The target was a phage gp6-like head-tail connector protein, of a family that helps join a phage's head to its tail. The site lay mostly on helices, and the binder was an 89-residue minibinder that met it with two helices of its own.

Target sequence: MLLTMEEIKAQLRLDEDFDADDRHLQLLACAAQKRTETYLNRKLYAPDETIPDSDLDGLHLPDDIRLGMLMLISHFYENRSSVTEVEKLDMPQSFGWLVGPYRYFPQ

Starting binder: DEEEDDDSESDLEDARYMRKLIKLLKAIFRRQMKQIKENFIRELEFVREEGGENSEYRMEYIRENYEQNKKQNPKGFFEVKEEIRERFQ

In silico complex, binder last:
Amino acid sequence: MLLTMEEIKAQLRLDEDFDADDRHLQLLACAAQKRTETYLNRKLYAPDETIPDSDLDGLHLPDDIRLGMLMLISHFYENRSSVTEVEKLDMPQSFGWLVGPYRYFPQ
Amino acid sequence: DEEEDDDSESDLEDARYMRKLIKLLKAIFRRQMKQIKENFIRELEFVREEGGENSEYRMEYIRENYEQNKKQNPKGFFEVKEEIRERFQ
């Protein structure tokens, strides 16, 4: 998992010893990563993770994207939002500003 | 009268975390503005050195893109900053 539970809980204003939602937070973190990788058209890796030679466009997680993913997780956590409604709209401007510069444009 | 307020301690942690995020955001903003300028200079020099029949069109496109990026990047910074502030109030 690219993000620590500590930083996810800090972003969500949850106490660090509050563990009742840990499985749901891990699921949200995975969802945020998946959405971010889809937006980037690139796979994200931890800073100490080896990027496979077959993944030419892989990216070690920069702080810009880390912040963008934390903000996306808080968006998911706060209120529902249908995933379908989010996919029909442009990514939130805050997320796009942080993550957009890393986007891969094949063609 | 000695009851410590756990909510007060949690508010202090939230305020500290918010300031950490805003400090990070300001560093990101400065780096992005610097990168926008450096990319602009590099793109102009590349087109000028490469030359060709369309070099003036390409340079004008690069200038217009730079002016657009210069206008839009601060808007993104302020939007993210406001989102952070609203969450941690």

On the target, the site combined a nonpolar surface (Leu67, Met71, Trp97 and Leu98) with polar residues including Gln11, Arg13, Asp15, Asp64 and Glu78. All structures and binding effects described here were computed, and none was measured. Each trial mutated the running best, initially the starting binder, and was compared with it.

## Trial 1: Y17G

The predicted effect of Y17G was strongly negative. Tyr17, in the binder's first helix, had packed against target Ala10 and Gln11 and hydrogen-bonded to Gln11. With glycine, no reliable binding arrangement emerged. Glycine offers no side chain for these contacts and also tends to destabilize helices, so both costs may have applied.

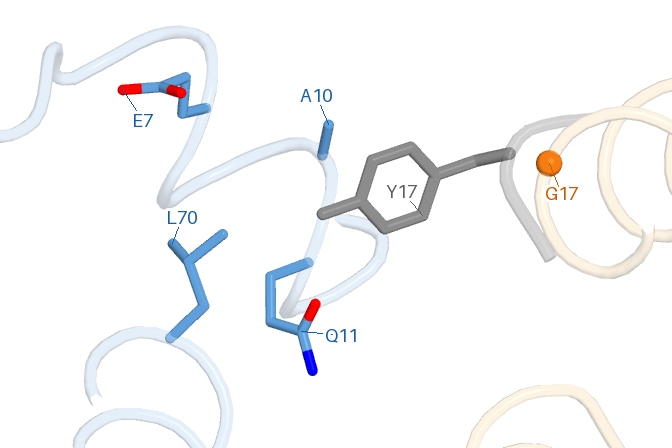
Y17G near target Ala10 and Gln11, with the old side chain gray, the new residue orange and target residues blue. Throughout, dashed lines are the polar contacts of just the one model drawn; a bond that most other predictions lack is treated as absent in the text.

## Trial 2: F77V

F77V had a large negative predicted effect. Phe77, in the binder's second helix, had rested against target Trp97, and the variant could not be placed with confidence. Valine was probably too short to replace the broad aromatic surface that phenylalanine presented to tryptophan.

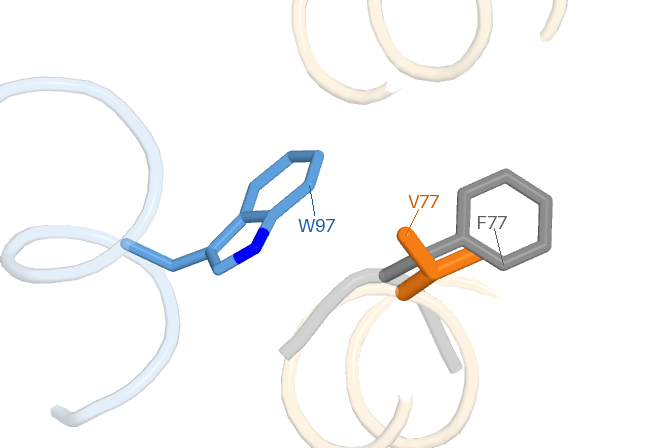
F77V beside target Trp97, overlaid on the earlier design's pose.

## Trial 3: Y17V

For Y17V, the predicted effect was strongly negative, and the binder's placement became uncertain. Valine kept some nonpolar bulk, but it lacked the reach and hydroxyl group of tyrosine, which had contacted target Ala10 and Gln11. A small hydrophobic side chain was apparently not enough.

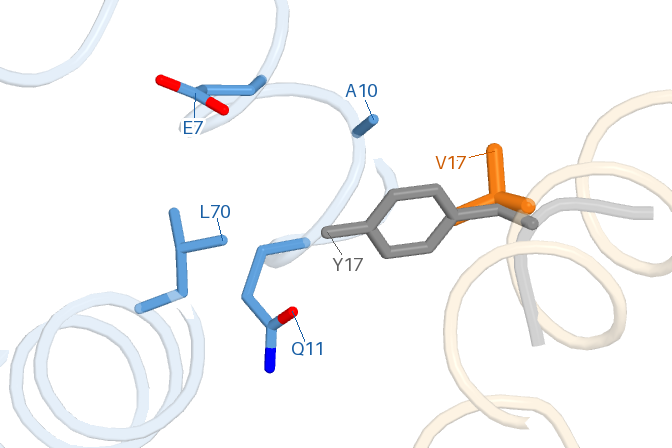
Y17V with target Glu7, Ala10, Gln11 and Leu70.

## Trial 4: L25R

L25R produced a large negative predicted effect. Leu25, in the binder's first helix, had packed against target Trp97, whereas the arginine variant had no dependable modelled position. Putting a charge into this nonpolar patch probably required shedding water without adequate compensation.

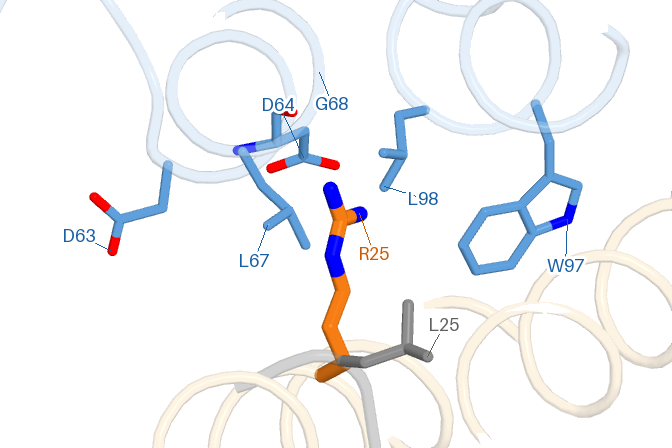
L25R near target Asp64, Leu67, Trp97 and Leu98, overlaid on the earlier design's pose.

## Trial 5: E13R

The predicted effect of E13R was positive. Glu13, in the binder's first helix, had made no consistent contact with the target, but arginine formed a salt bridge with target Asp15. Reversing the charge plausibly turned an unhelpful neighbor of that aspartate into a complementary partner. The E13R design became the running best.

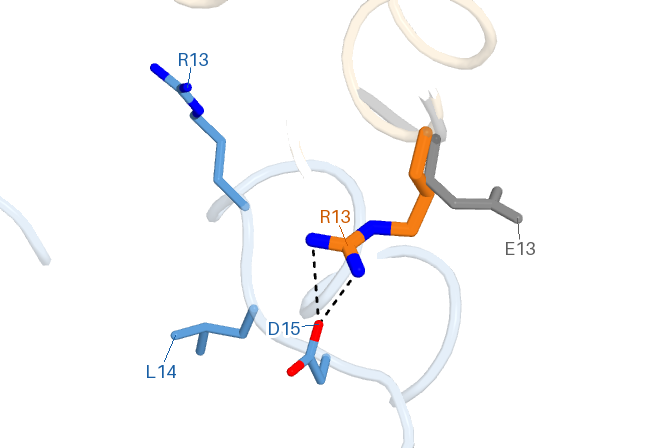
Binder E13R beside target Arg13, Leu14 and Asp15.

## Trial 6: Y17V

Y17V, now combined with the retained E13R, again had a strongly negative predicted effect. Binder Val17 only grazed target Ala10, and the packing and hydrogen bond to target Gln11 were gone. Binder Leu21 also lost contact with target Leu67. The nearby arginine evidently could not make up for the missing tyrosine.

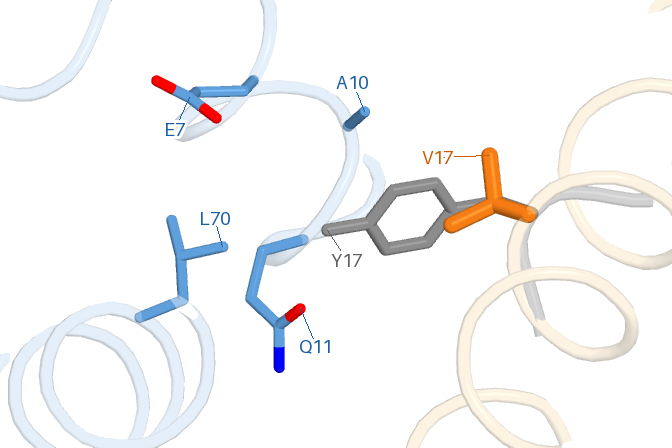
Y17V near target Glu7, Ala10, Gln11 and Leu70.

## Trial 7: R31Y+F88A

Together, R31Y+F88A had a large negative predicted effect. Arg31, in the binder's first helix, had formed a salt bridge with target Asp64, while Phe88, in the second, had packed on target Gln11 and Arg13. The variant yielded no trustworthy arrangement. Because a charge and a ring were removed at once, their costs could not be separated.

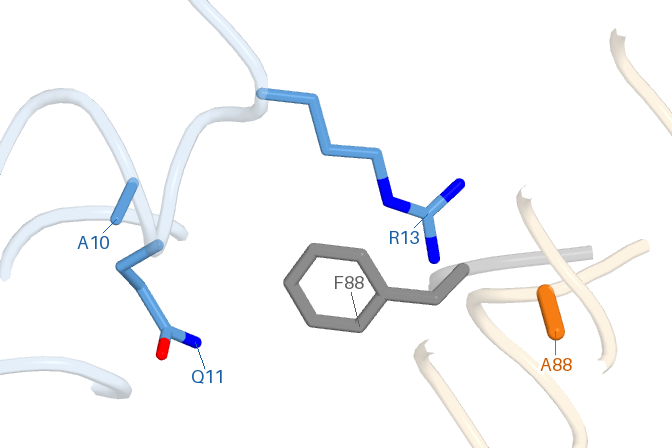
F88A with target Ala10, Gln11 and Arg13.

## Trial 8: F29Y+I84F

The predicted effect of F29Y+I84F was negative. Binder position 29 only brushed target Trp97 with either ring. In the second helix, binder Phe84 packed on target Met71, which isoleucine had scarcely reached.

Elsewhere, binder Leu24 replaced Leu21 against target Leu67. Binder Gln32 gained hydrogen bonds to target Trp97, but binder Leu25 and Asn73 stopped packing on it. The added bulk may have disturbed the surrounding fit, although neither mutation was tested alone.

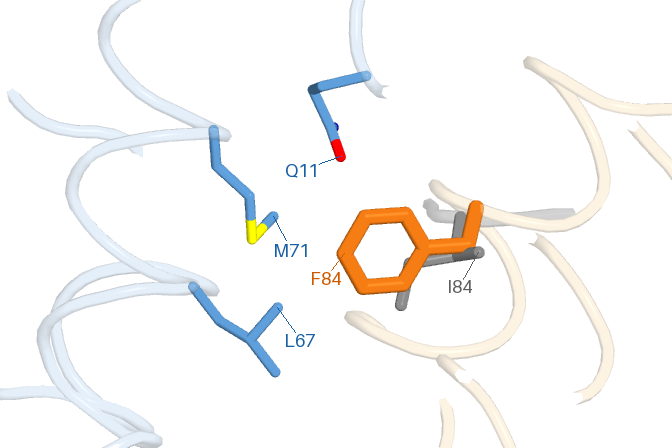
I84F with target Gln11, Leu67 and Met71.

## Trial 9: R13I+F29A

R13I+F29A gave a strongly negative predicted effect. Isoleucine at binder position 13 lost the salt bridge to target Asp15. Binder Ala29 packed on target Trp97, and binder Gln32 gained a hydrogen bond to that residue's backbone. The outcome was consistent with a useful charge at position 13, but removing the ring at 29 might also have weakened the binder's fold.

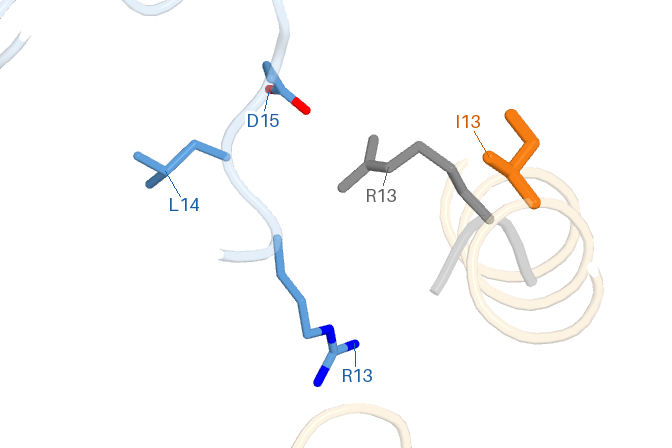
Binder R13I beside target Arg13, Leu14 and Asp15.

## Trial 10: V80W

A large negative predicted effect followed V80W. Val80, in the binder's second helix, had nestled among target Met71, Ser94, Trp97 and Leu98. With tryptophan, no convincing complex was obtained. A space that already enclosed valine probably had no room for a double ring.

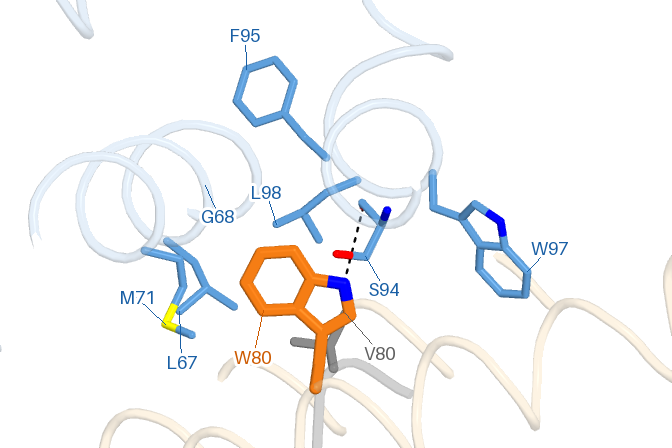
V80W among target Met71, Ser94, Trp97 and Leu98.

## Trial 11: D6E+E83Q

The predicted effect of D6E+E83Q was essentially neutral, and the running best was unchanged. Binder position 6 made no lasting target contact with either acid. In the second helix, binder Gln83 preserved the glutamate's packing on target Met71 and hydrogen bond to target Ser94. Shape and hydrogen bonding therefore seemed more relevant here than charge.

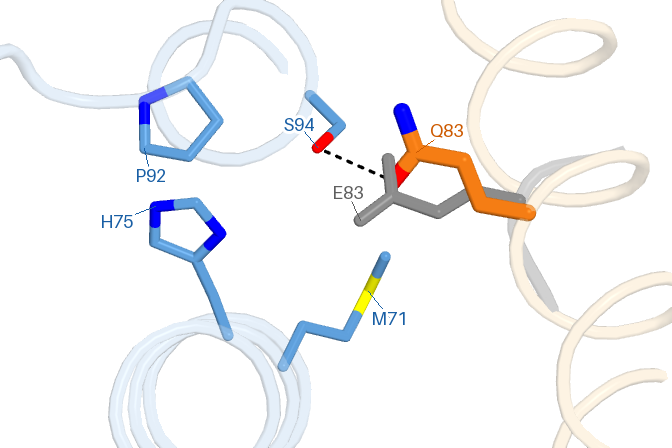
E83Q with target Met71, His75, Pro92 and Ser94.

## Trial 12: N73Y+E83W

For N73Y+E83W, the predicted effect was strongly negative. Asn73, in the binder's second helix, had packed on and hydrogen-bonded to target Trp97, whereas tyrosine merely grazed target Pro101. Binder Trp83 packed on target Gln11, Met71 and Ser74 but lost the hydrogen bond to Ser94.

The binder shifted, separating its Leu21 from target Leu67 and its Ile28 from target Trp97. One or both large rings probably disrupted a fit that had suited smaller polar residues.

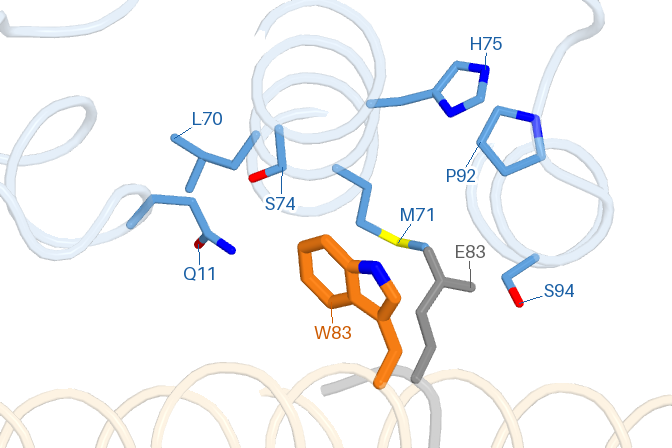
E83W near target Gln11, Met71, Ser74 and Ser94.

## Trial 13: Q32M+V80T

Q32M+V80T had a large negative predicted effect, leaving the binder's position unresolved. Gln32, in the binder's first helix, had lain against target Trp97, and methionine removed its polar amide. Threonine kept roughly the size of binder Val80 but introduced a hydroxyl near target Met71, Trp97 and Leu98. Either change in polarity could have been responsible.

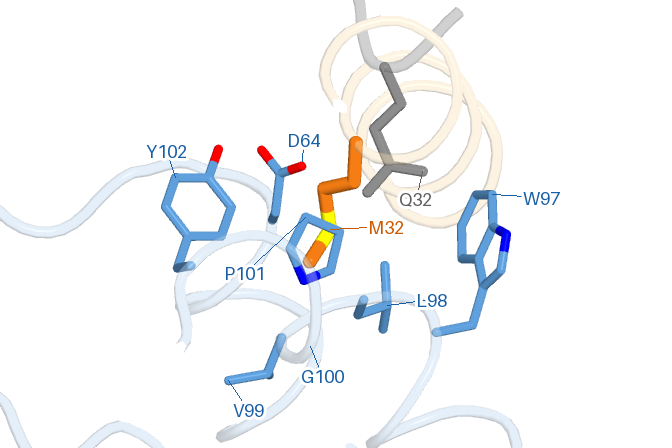
Q32M near target Asp64, Trp97, Leu98 and Pro101, overlaid on the earlier design's pose.

## Trial 14: L21V

L21V had a positive predicted effect. In the binder's first helix, valine still packed on target Leu67, and binder Leu24 now joined it. Binder Ile84 gained packing on target Met71, and binder Gln32 gained a hydrogen bond to the backbone of target Trp97. However, Trp97 lost its packing with binder Leu25 and a hydrogen bond with binder Asn73.

The shorter side chain may have let the helices settle more comfortably. The design carrying E13R+L21V became the running best.

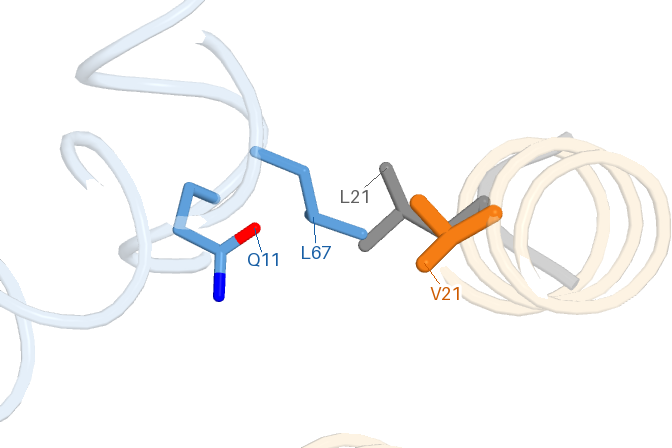
L21V with target Gln11 and Leu67.

## Trial 15: F77P

The predicted effect of F77P was strongly negative, and no reliable placement was found. Like valine, proline removed the binder ring that had rested on target Trp97. It may also have distorted the second helix, since proline cannot donate a backbone hydrogen bond.

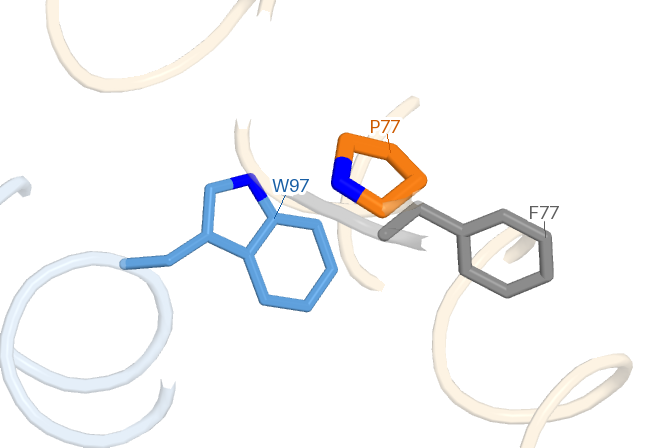
F77P beside target Trp97.

## Trial 16: L25M

With L25M, the predicted effect was negative. Binder Leu25 packed on target Leu67 in the running best, but methionine touched Leu67 and Trp97 only lightly. Binder Phe29 and Arg87 also lost contacts, while Asn73 and Val80 gained some. Together with L25R, this suggested that compact, branched leucine fitted better than a longer, flexible chain.

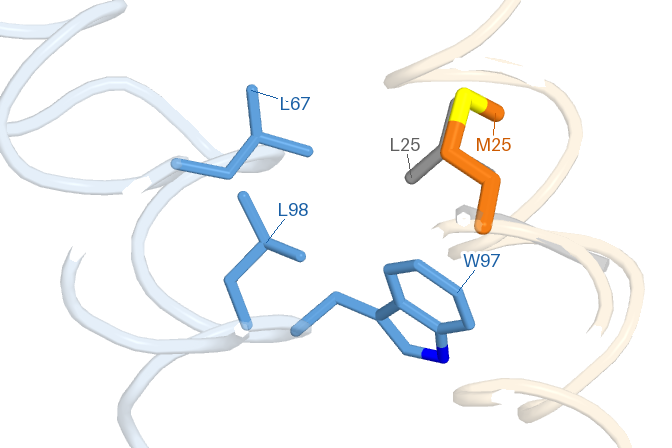
L25M with target Leu67, Trp97 and Leu98.

## Trial 17: I28V+F88L

I28V+F88L produced a large negative predicted effect. Val28, in the binder's first helix, kept its packing on target Asp64 and Trp97 and added Leu98. Binder Leu88 packed on target Arg13 and hydrogen-bonded to it through the backbone, but no longer reached target Gln11.

Despite gains by binder Gln32 and Asn73, binder Arg13 lost its salt bridge to target Asp15, and binder Asp14 and Tyr17 lost some packing. This pattern hinted that the Phe88 ring supported that end of the interface, though the pair did not isolate it.

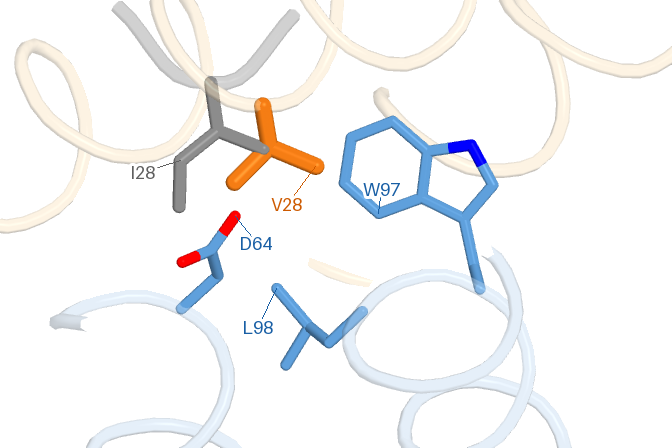
I28V with target Asp64, Trp97 and Leu98.

## Trial 18: D14W

The predicted effect of D14W was strongly negative. Asp14, in the binder's first helix, had packed on target Arg13 and formed a salt bridge with it. Tryptophan spread across target Ala10, Arg13 and Leu14 but gave up that charge pairing, and contacts shifted elsewhere, including around binder Arg87. Broader packing apparently could not replace the salt bridge.

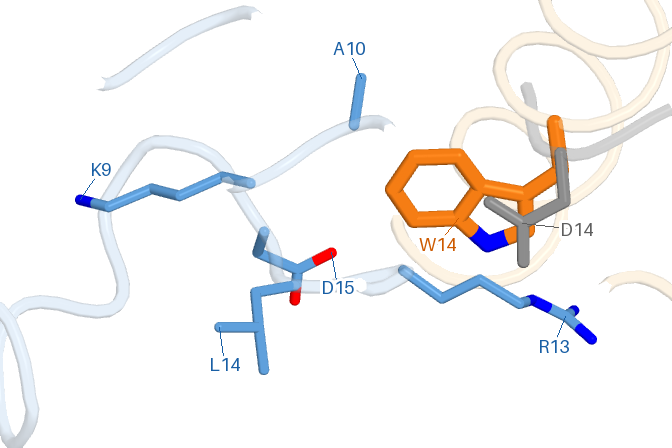
Binder D14W near target Ala10, Arg13, Leu14 and Asp15.

## Trial 19: Q32R+R87H

Q32R+R87H had a positive predicted effect. Binder Gln32 had contacted only target Trp97. Arginine formed a salt bridge with target Asp64, hydrogen-bonded to the backbones of Trp97 and Leu98, and packed on both residues and Pro101. Its long chain and charged tip appeared well matched to this mixed surface.

In the binder's second helix, His87 kept the backbone-mediated hydrogen bonds to target Gln11 and Arg13. It exchanged the salt bridge to target Glu78 for a hydrogen bond and gave up packing on Leu12 and Glu78. Binder Leu25 and Asn73 regained contacts with target Trp97, while binder Leu24 and Phe29 lost some packing. Neither mutation could be credited alone, and both were carried forward.

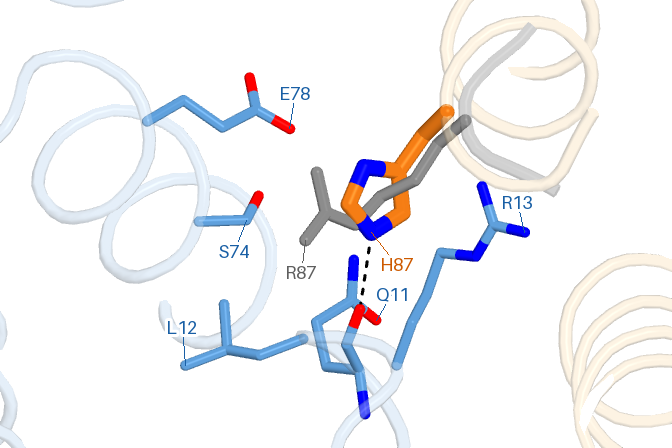
R87H with target Gln11, Leu12, Arg13, Ser74 and Glu78.

## What the predictions favored

The best design carried E13R+L21V+Q32R+R87H. Its predicted binding was far better than that of the starting binder, and its interface was modelled with confidence.

Final binder: DEEEDDDSESDLRDARYMRKVIKLLKAIFRRRMKQIKENFIRELEFVREEGGENSEYRMEYIRENYEQNKKQNPKGFFEVKEEIREHFQ

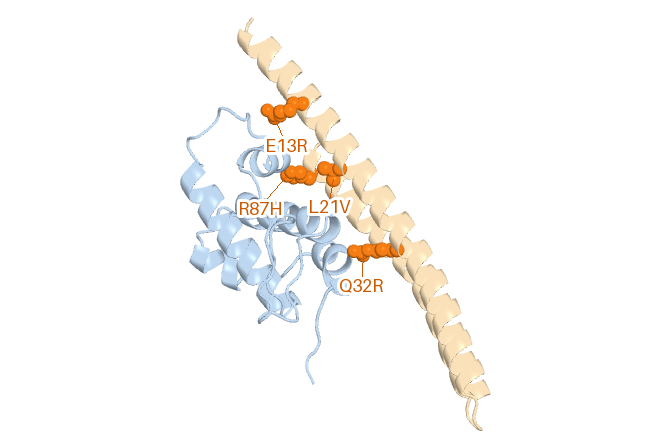
The final complex, with the target pale blue, the binder pale orange and side chains that differ from the start as orange spheres.

The predictions favored closely fitted nonpolar side chains around target Leu67, Met71 and Trp97. On the binder, this meant valine at 21, leucine at 25, an aromatic ring at 77 and a small hydrophobic residue at 80.

At the polar end, they favored binder Tyr17 against target Gln11, an acid at binder position 14 facing target Arg13, and arginine at binder position 13 facing target Asp15. Binder position 83 appeared to accept either glutamate or glutamine beside target Ser94. Evidence from paired mutations less directly supported binder Arg31 and Arg32 near target Asp64, Asn73 at target Trp97, His87 near target Glu78, and Phe88 against target Gln11 and Arg13.

The changes to avoid, according to the predictions, were shrinking the binder's aromatic residues at 17 and 77, putting a charge or a flexible chain at 25, crowding position 80, and trading the salt bridge at 14 for bulk.